Q: The target is a bacterial DUF2132 domain-containing protein: MTAAQPKNPLHGLTLERIVTDLVACFGWAGLGRRIDIRCFNHEPSIASSLKFLRRTPWAREQVEALYLDTLRAAARPGAATDPDTPRSTPNT

The starting binder is a nanobody, numbered sequentially along its chain: QVQLQESGGGLVQAGGSLRLSCAASGTTSNIAFMGWYRQAPGKEREFVATITWSGLTLYADSVKGRFTISRDNAKNTVYLQMNSLKPEDTAVYYCAVLRNDPSRGGRLYRYWGQGTQVTVSS

Structure prediction before any mutation:
Amino acid sequence: MTAAQPKNPLHGLTLERIVTDLVACFGWAGLGRRIDIRCFNHEPSIASSLKFLRRTPWAREQVEALYLDTLRAAARPGAATDPDTPRSTPNT
Amino acid sequence: QVQLQESGGGLVQAGGSLRLSCAASGTTSNIAFMGWYRQAPGKEREFVATITWSGLTLYADSVKGRFTISRDNAKNTVYLQMNSLKPEDTAVYYCAVLRNDPSRGGRLYRYWGQGTQVTVSS
Repeated sequence: MTAAQPKNPLHGLTLERIVTDLVACFGWAGLGRRIDIRCFNHEPSIASSLKFLRRTPWAREQVEALYLDTLRAAARPGAATDPDTPRSTPNT
Repeated sequence: QVQLQESGGGLVQAGGSLRLSCAASGTTSNIAFMGWYRQAPGKEREFVATITWSGLTLYADSVKGRFTISRDNAKNTVYLQMNSLKPEDTAVYYCAVLRNDPSRGGRLYRYWGQGTQVTVSS
């Protein structure tokens, strides 16, 4: 038997859960500043955002990339921004 | 400002169990990402587990199958059930949250608790 594929943190995760977590993390205003699309900045809602993102691959890719970056930040304590950390890390 | 208080640490024999708790206070907003980290003497702080508002969980490989993270969103409290403990699990365990902090330029920051000691004797 071949080795199993590594687990993907987004495997099986719905777009609705991703947007719900991002809104809880950043708020609609913070999300709209990070990804400047109309559905995040003009009368935002989960329903309207999902409608737009499901038909707009470039926007969905940005949303998923932001979510992955946030998960990676949570999983790598020395890599995330921390106001009390004496270390400086390059912005990448 | 959010404040985090860990509890539940202590001394336990190898093979035993402990349950850690961390309550977040000082905010009325939901906390999307809550997690546990640990630091053994002379080592860098390492990731243990995280749980999102919607319930997605992520674990370090070294604790998969032995530790379970959970949360109570009504209390803004995160838990870590630690089973089958080993001496190498000995560390200070820190609760942390990831939050957007508008007062600091709107950047995403990690806020830490004070830590709780877990000691696993052989």

Where do they meet?

A: Mainly on the target's helices around D21, C25 and A74, and the loop carrying P77. All three binder CDR loops take part, along with some framework. The structures and binding changes are computed, and none is confirmed by measurement.

Q: Call the best design so far the template. Does the T52→D candidate enhance binding?

A: No, it sharply reduces predicted binding. Binder T52, in CDR2, hydrogen-bonds to target D21. The candidate yields no reliable pose, but aspartate would plausibly set one negative charge against another.

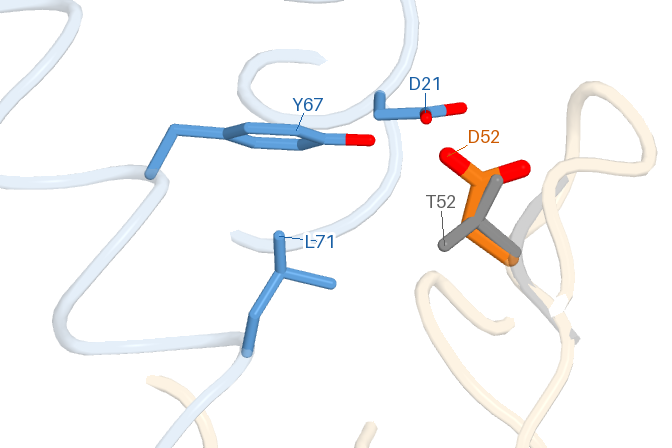
T52→D overlaid on the template's pose near target D21, Y67 and L71, with the old side chain gray, the new one orange and target residues blue. Throughout, dashed lines are the polar contacts of just the one model drawn; only those that persist from model to model count as bonds in the text.

Q: Tell me if F33→L compromises binding.

A: No, predicted binding is intact. This CDR1 phenylalanine rests against target C25, T70 and L71, which leucine only grazes. Contacts shift elsewhere too, and a new hydrogen bond from binder S54 to target R17 may compensate. A tie leaves the template unchanged.

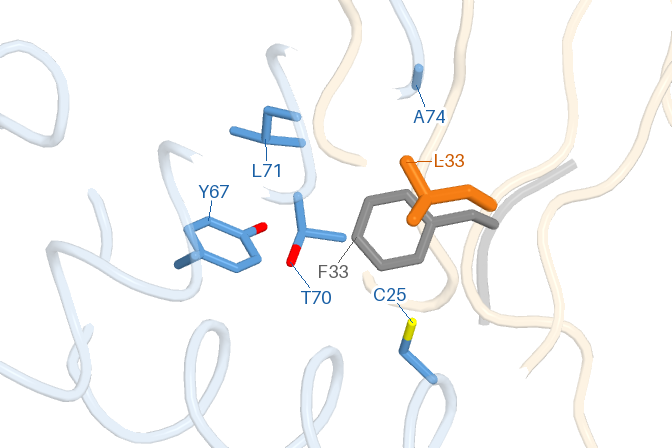
F33→L beside target C25, T70, L71 and A74.

Q: Estimate whether G55→W improves, impairs or maintains binding.

A: It likely impairs it. Glycine and tryptophan both merely brush target R17 from CDR2, so the contacts don't explain the predicted loss.

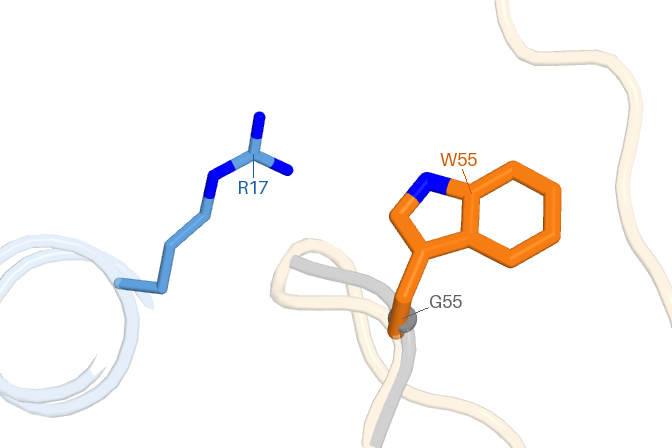
G55→W near target R17, with the old binder overlaid on the new pose.

Q: Does S54→Y enhance binding?

A: No, it reduces modelled binding. This CDR2 serine hydrogen-bonds to target D21 and also makes backbone hydrogen bonds with R17 and D21. Tyrosine lies against target R17 and T20 but loses those bonds, probably because its ring is too large for so close an approach.

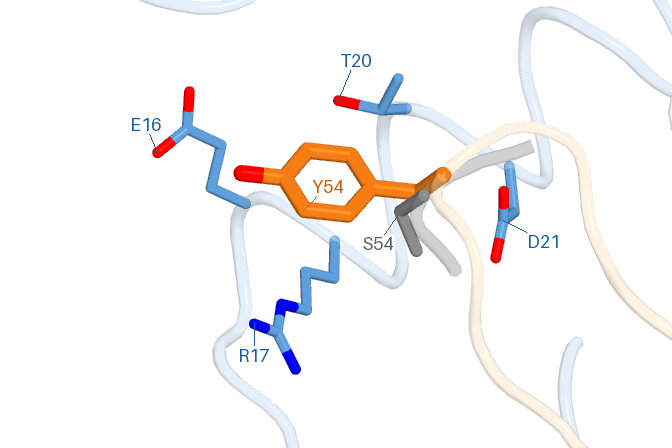
S54→Y with target R17, T20 and D21.

Q: Does G106→L compromise binding?

A: No, binding is expected to hold. Leucine retains this CDR3 position's backbone hydrogen bond with target R34 and adds packing against it, to no evident benefit. Glycine stays.

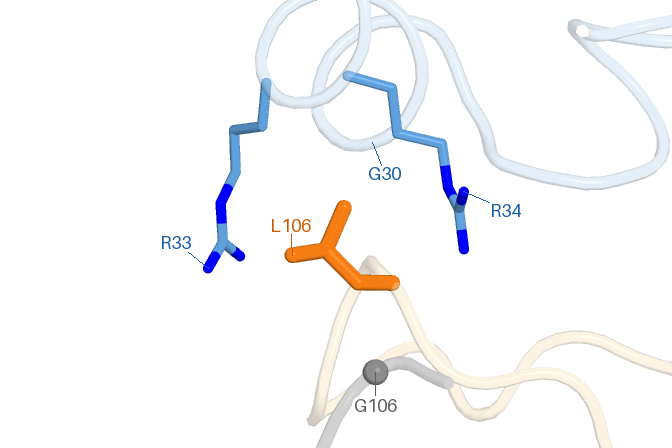
G106→L near target G30, R33 and R34.

Q: What is your estimate for S54→T?

A: It likely improves binding. Threonine preserves serine's hydrogen bonds and extends its packing from target R17 to T20 and D21. The extra methyl group seems to fill spare room while keeping the hydroxyl in place, which tyrosine cannot do. This candidate becomes the template.

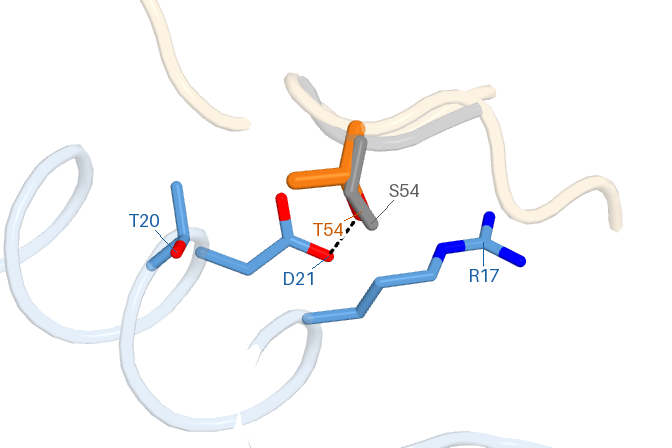
S54→T with target R17, T20 and D21.

Q: Does W53→F enhance binding?

A: No, predicted binding is essentially unaltered. Either ring at this CDR2 position meets target A24, and the backbone bond with D21 persists. Phenylalanine also reaches target T20, and binder G105 gains a backbone bond with target R33, without a net advantage. Tryptophan stays.

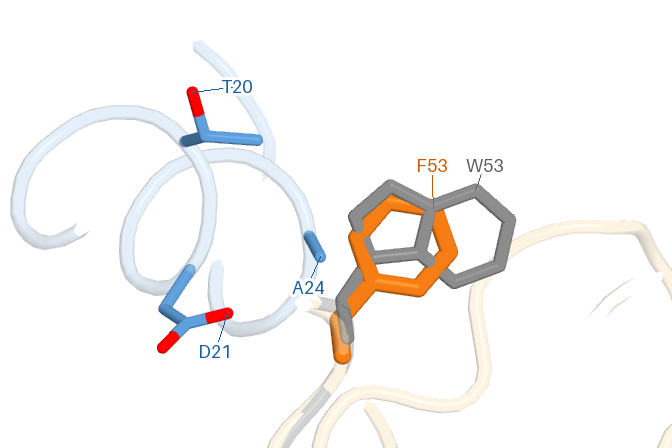
W53→F beside target T20, D21 and A24.

Q: Tell me if R107→I compromises binding.

A: No, computed binding is intact. The CDR3 arginine's salt bridge with target D84 disappears, and isoleucine only skims target R34 and P83. The bridge may be worth little, or new packing between binder Y109 and target P86 may offset it. The template keeps arginine.

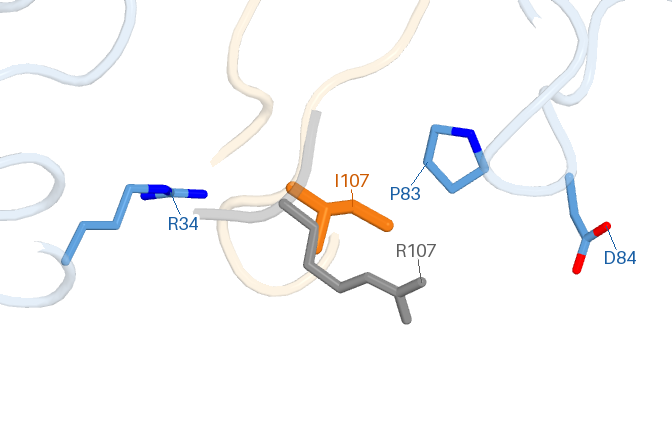
R107→I with target R34, P83 and D84.

Q: Would R110→I improve, impair or maintain binding?

A: It likely impairs it. This CDR3 arginine hydrogen-bonds to the backbone of target A73, which an isoleucine side chain cannot do. Packing against target P77 appears a poor substitute, and binder F33 also loses contact with target A74.

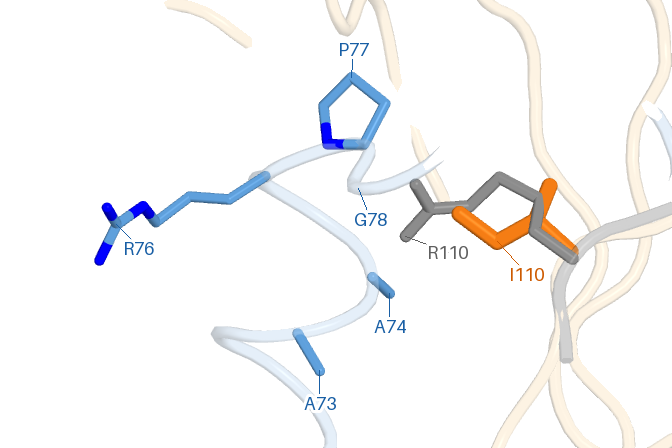
R110→I near target A73, A74, R76 and P77.

Q: Does the F33→I mutation enhance binding?

A: Yes, it enhances predicted binding. In the current template, phenylalanine touches target C25, T70, L71 and A74. Isoleucine keeps only C25 and A74, while binder T52 gains packing against target D21. Since leucine gives no gain on the earlier template, isoleucine's branching near the backbone may matter more than its smaller size. The template now carries S54→T + F33→I.

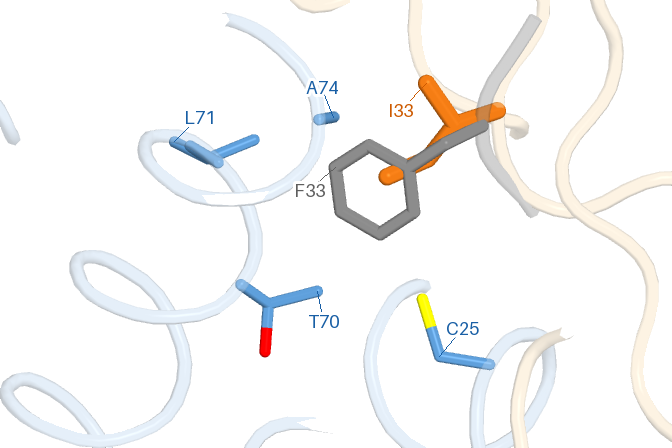
F33→I beside target C25, T70, L71 and A74.

Q: On this template, does W53→F compromise binding?

A: No, modelled binding is again intact. Both rings cover target A24 and preserve the backbone bond with D21, so the larger one seems dispensable. The mutation is not carried forward.

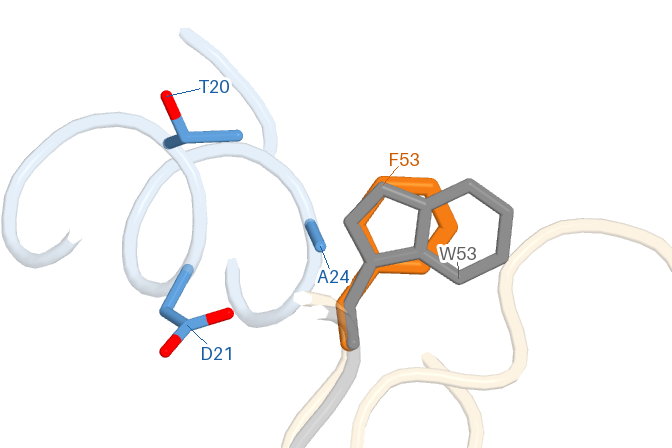
W53→F with target T20, D21 and A24.

Q: Estimate the effect of G55→E.

A: It likely maintains binding, and glycine stays. Like glycine, glutamate scarcely reaches target R17, forming no salt bridge despite the opposite charge. The position evidently accepts a side chain, so tryptophan's problem may be bulk.

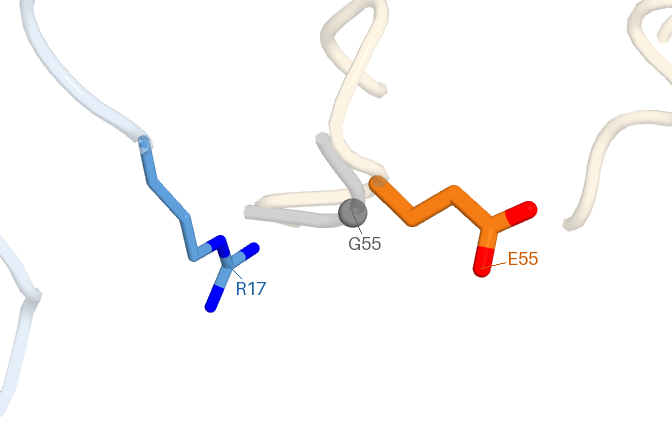
G55→E near target R17.

Q: Does L108→W enhance binding?

A: No, it greatly reduces predicted binding. This CDR3 leucine nestles against target C25 and F26 and makes a backbone hydrogen bond with T81. Tryptophan keeps F26 but trades the others for target T70 and A73, while binder N100 also loses target C25. The large ring probably unseats the loop.

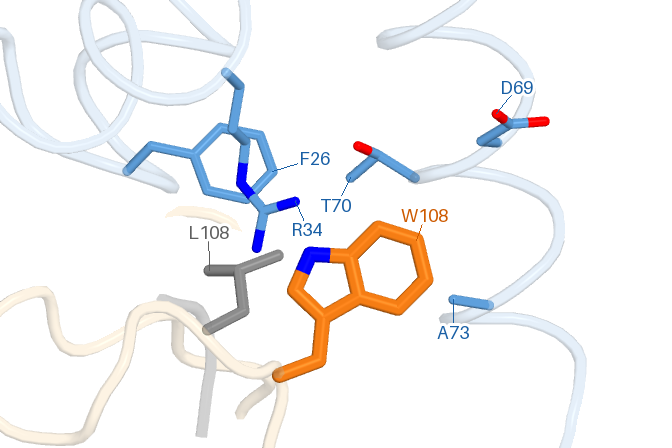
L108→W near target F26, T70 and A73, with the old binder overlaid on the new pose.

Q: Tell me if W53→L compromises binding.

A: No, binding is predicted to hold. Leucine retains both the contact with target A24 and the backbone bond with D21, suggesting that a nonpolar side chain suffices without being aromatic. The template is unchanged.

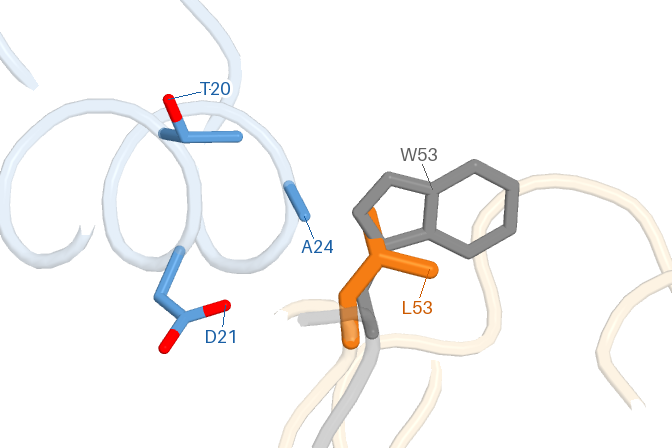
W53→L beside target T20, D21 and A24.

Q: Does N100→Y improve, impair or maintain binding?

A: It likely impairs it. The CDR3 asparagine sits against target C25 and F26. Tyrosine keeps F26, reaches target G30 and hydrogen-bonds to target R33, but gives up C25. The new contacts apparently cannot replace the smaller residue's fit.

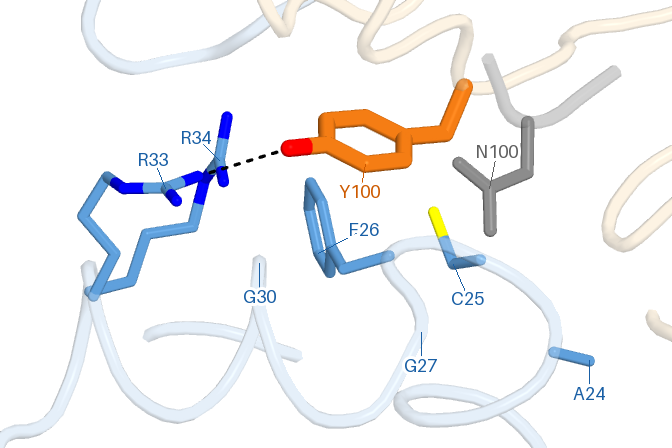
N100→Y with target C25, F26, G30 and R33.

Q: Does A32→K enhance binding?

A: No, computed binding falls steeply. This CDR1 alanine tucks its methyl against target A24 and C25. No dependable pose emerges for lysine, but a long, charged side chain probably cannot fit that close, nonpolar spot.

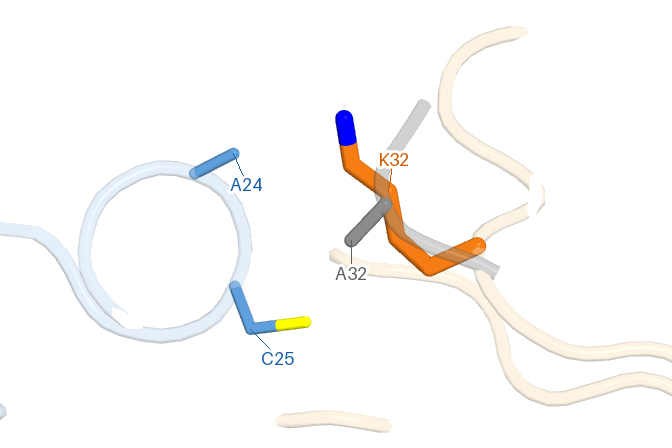
A32→K beside target A24 and C25.

Q: Is binding compromised by L56→I?

A: No, it is expected to stay about level. The CDR2 leucine contacts target L13, Y67 and L71, whereas isoleucine contacts L13 and R17. Binder T54 loses a hydrogen bond to target R17, yet either hydrophobic shape seems workable. Leucine stays.

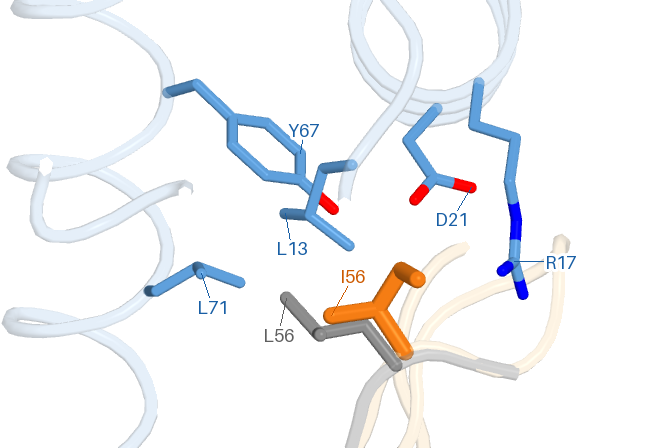
L56→I among target L13, R17, Y67 and L71.

Q: Estimate what I33→R does to binding.

A: It likely impairs it severely. Binder I33 touches target C25 and A74. Arginine keeps C25 and hydrogen-bonds to target T70, but leaves A74. Binder F47 gains contact with target A74 as binder L98 loses it, and binder R110 loses both its bond to target A73 and its packing on P77. Accommodating a long, charged residue here seems to disturb CDR3's hold.

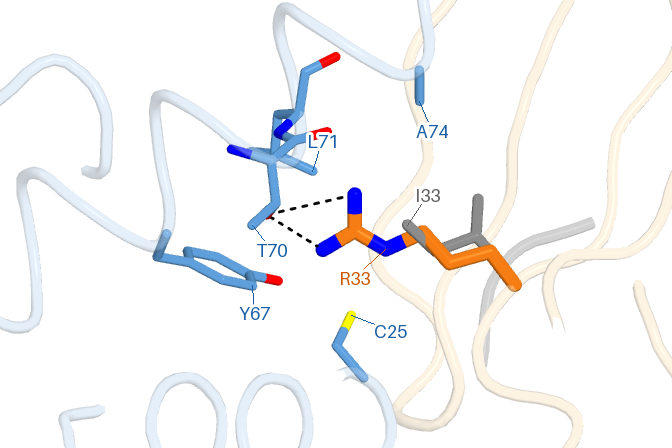
Binder I33→R beside target C25, T70 and A74.

Q: Which design is best overall?

A: The one carrying S54→T + F33→I, with a confidently modelled interface and far better predicted binding than the start: QVQLQESGGGLVQAGGSLRLSCAASGTTSNIAIMGWYRQAPGKEREFVATITWTGLTLYADSVKGRFTISRDNAKNTVYLQMNSLKPEDTAVYYCAVLRNDPSRGGRLYRYWGQGTQVTVSS

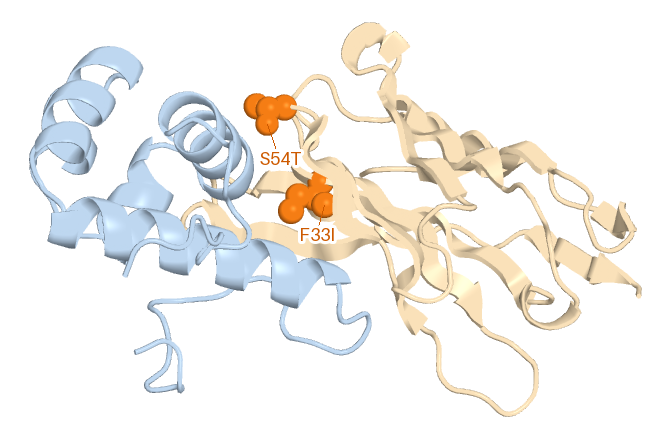
The final complex, with the target pale blue, the binder pale orange and the side chains of S54→T + F33→I as orange spheres.

Q: What does this target want from a binder?

A: The predictions favor small hydroxyl-bearing residues facing target D21, with threonine at binder positions 52 and 54. Around target A24, C25, F26 and A74, they favor a compact, mostly nonpolar surface formed by binder A32, I33, N100 and L108. They also favor binder R110, which hydrogen-bonds to the target backbone around A73.

Binder positions 53 and 56 tolerate the other hydrophobic residues tried, and 106 and 107 show some latitude too. The predictions argue against an acid at binder position 52, long positive side chains at 32 or 33, and large aromatic rings at 54, 55, 100 or 108. Modest changes of shape that preserve the existing hydrogen bonds fare best.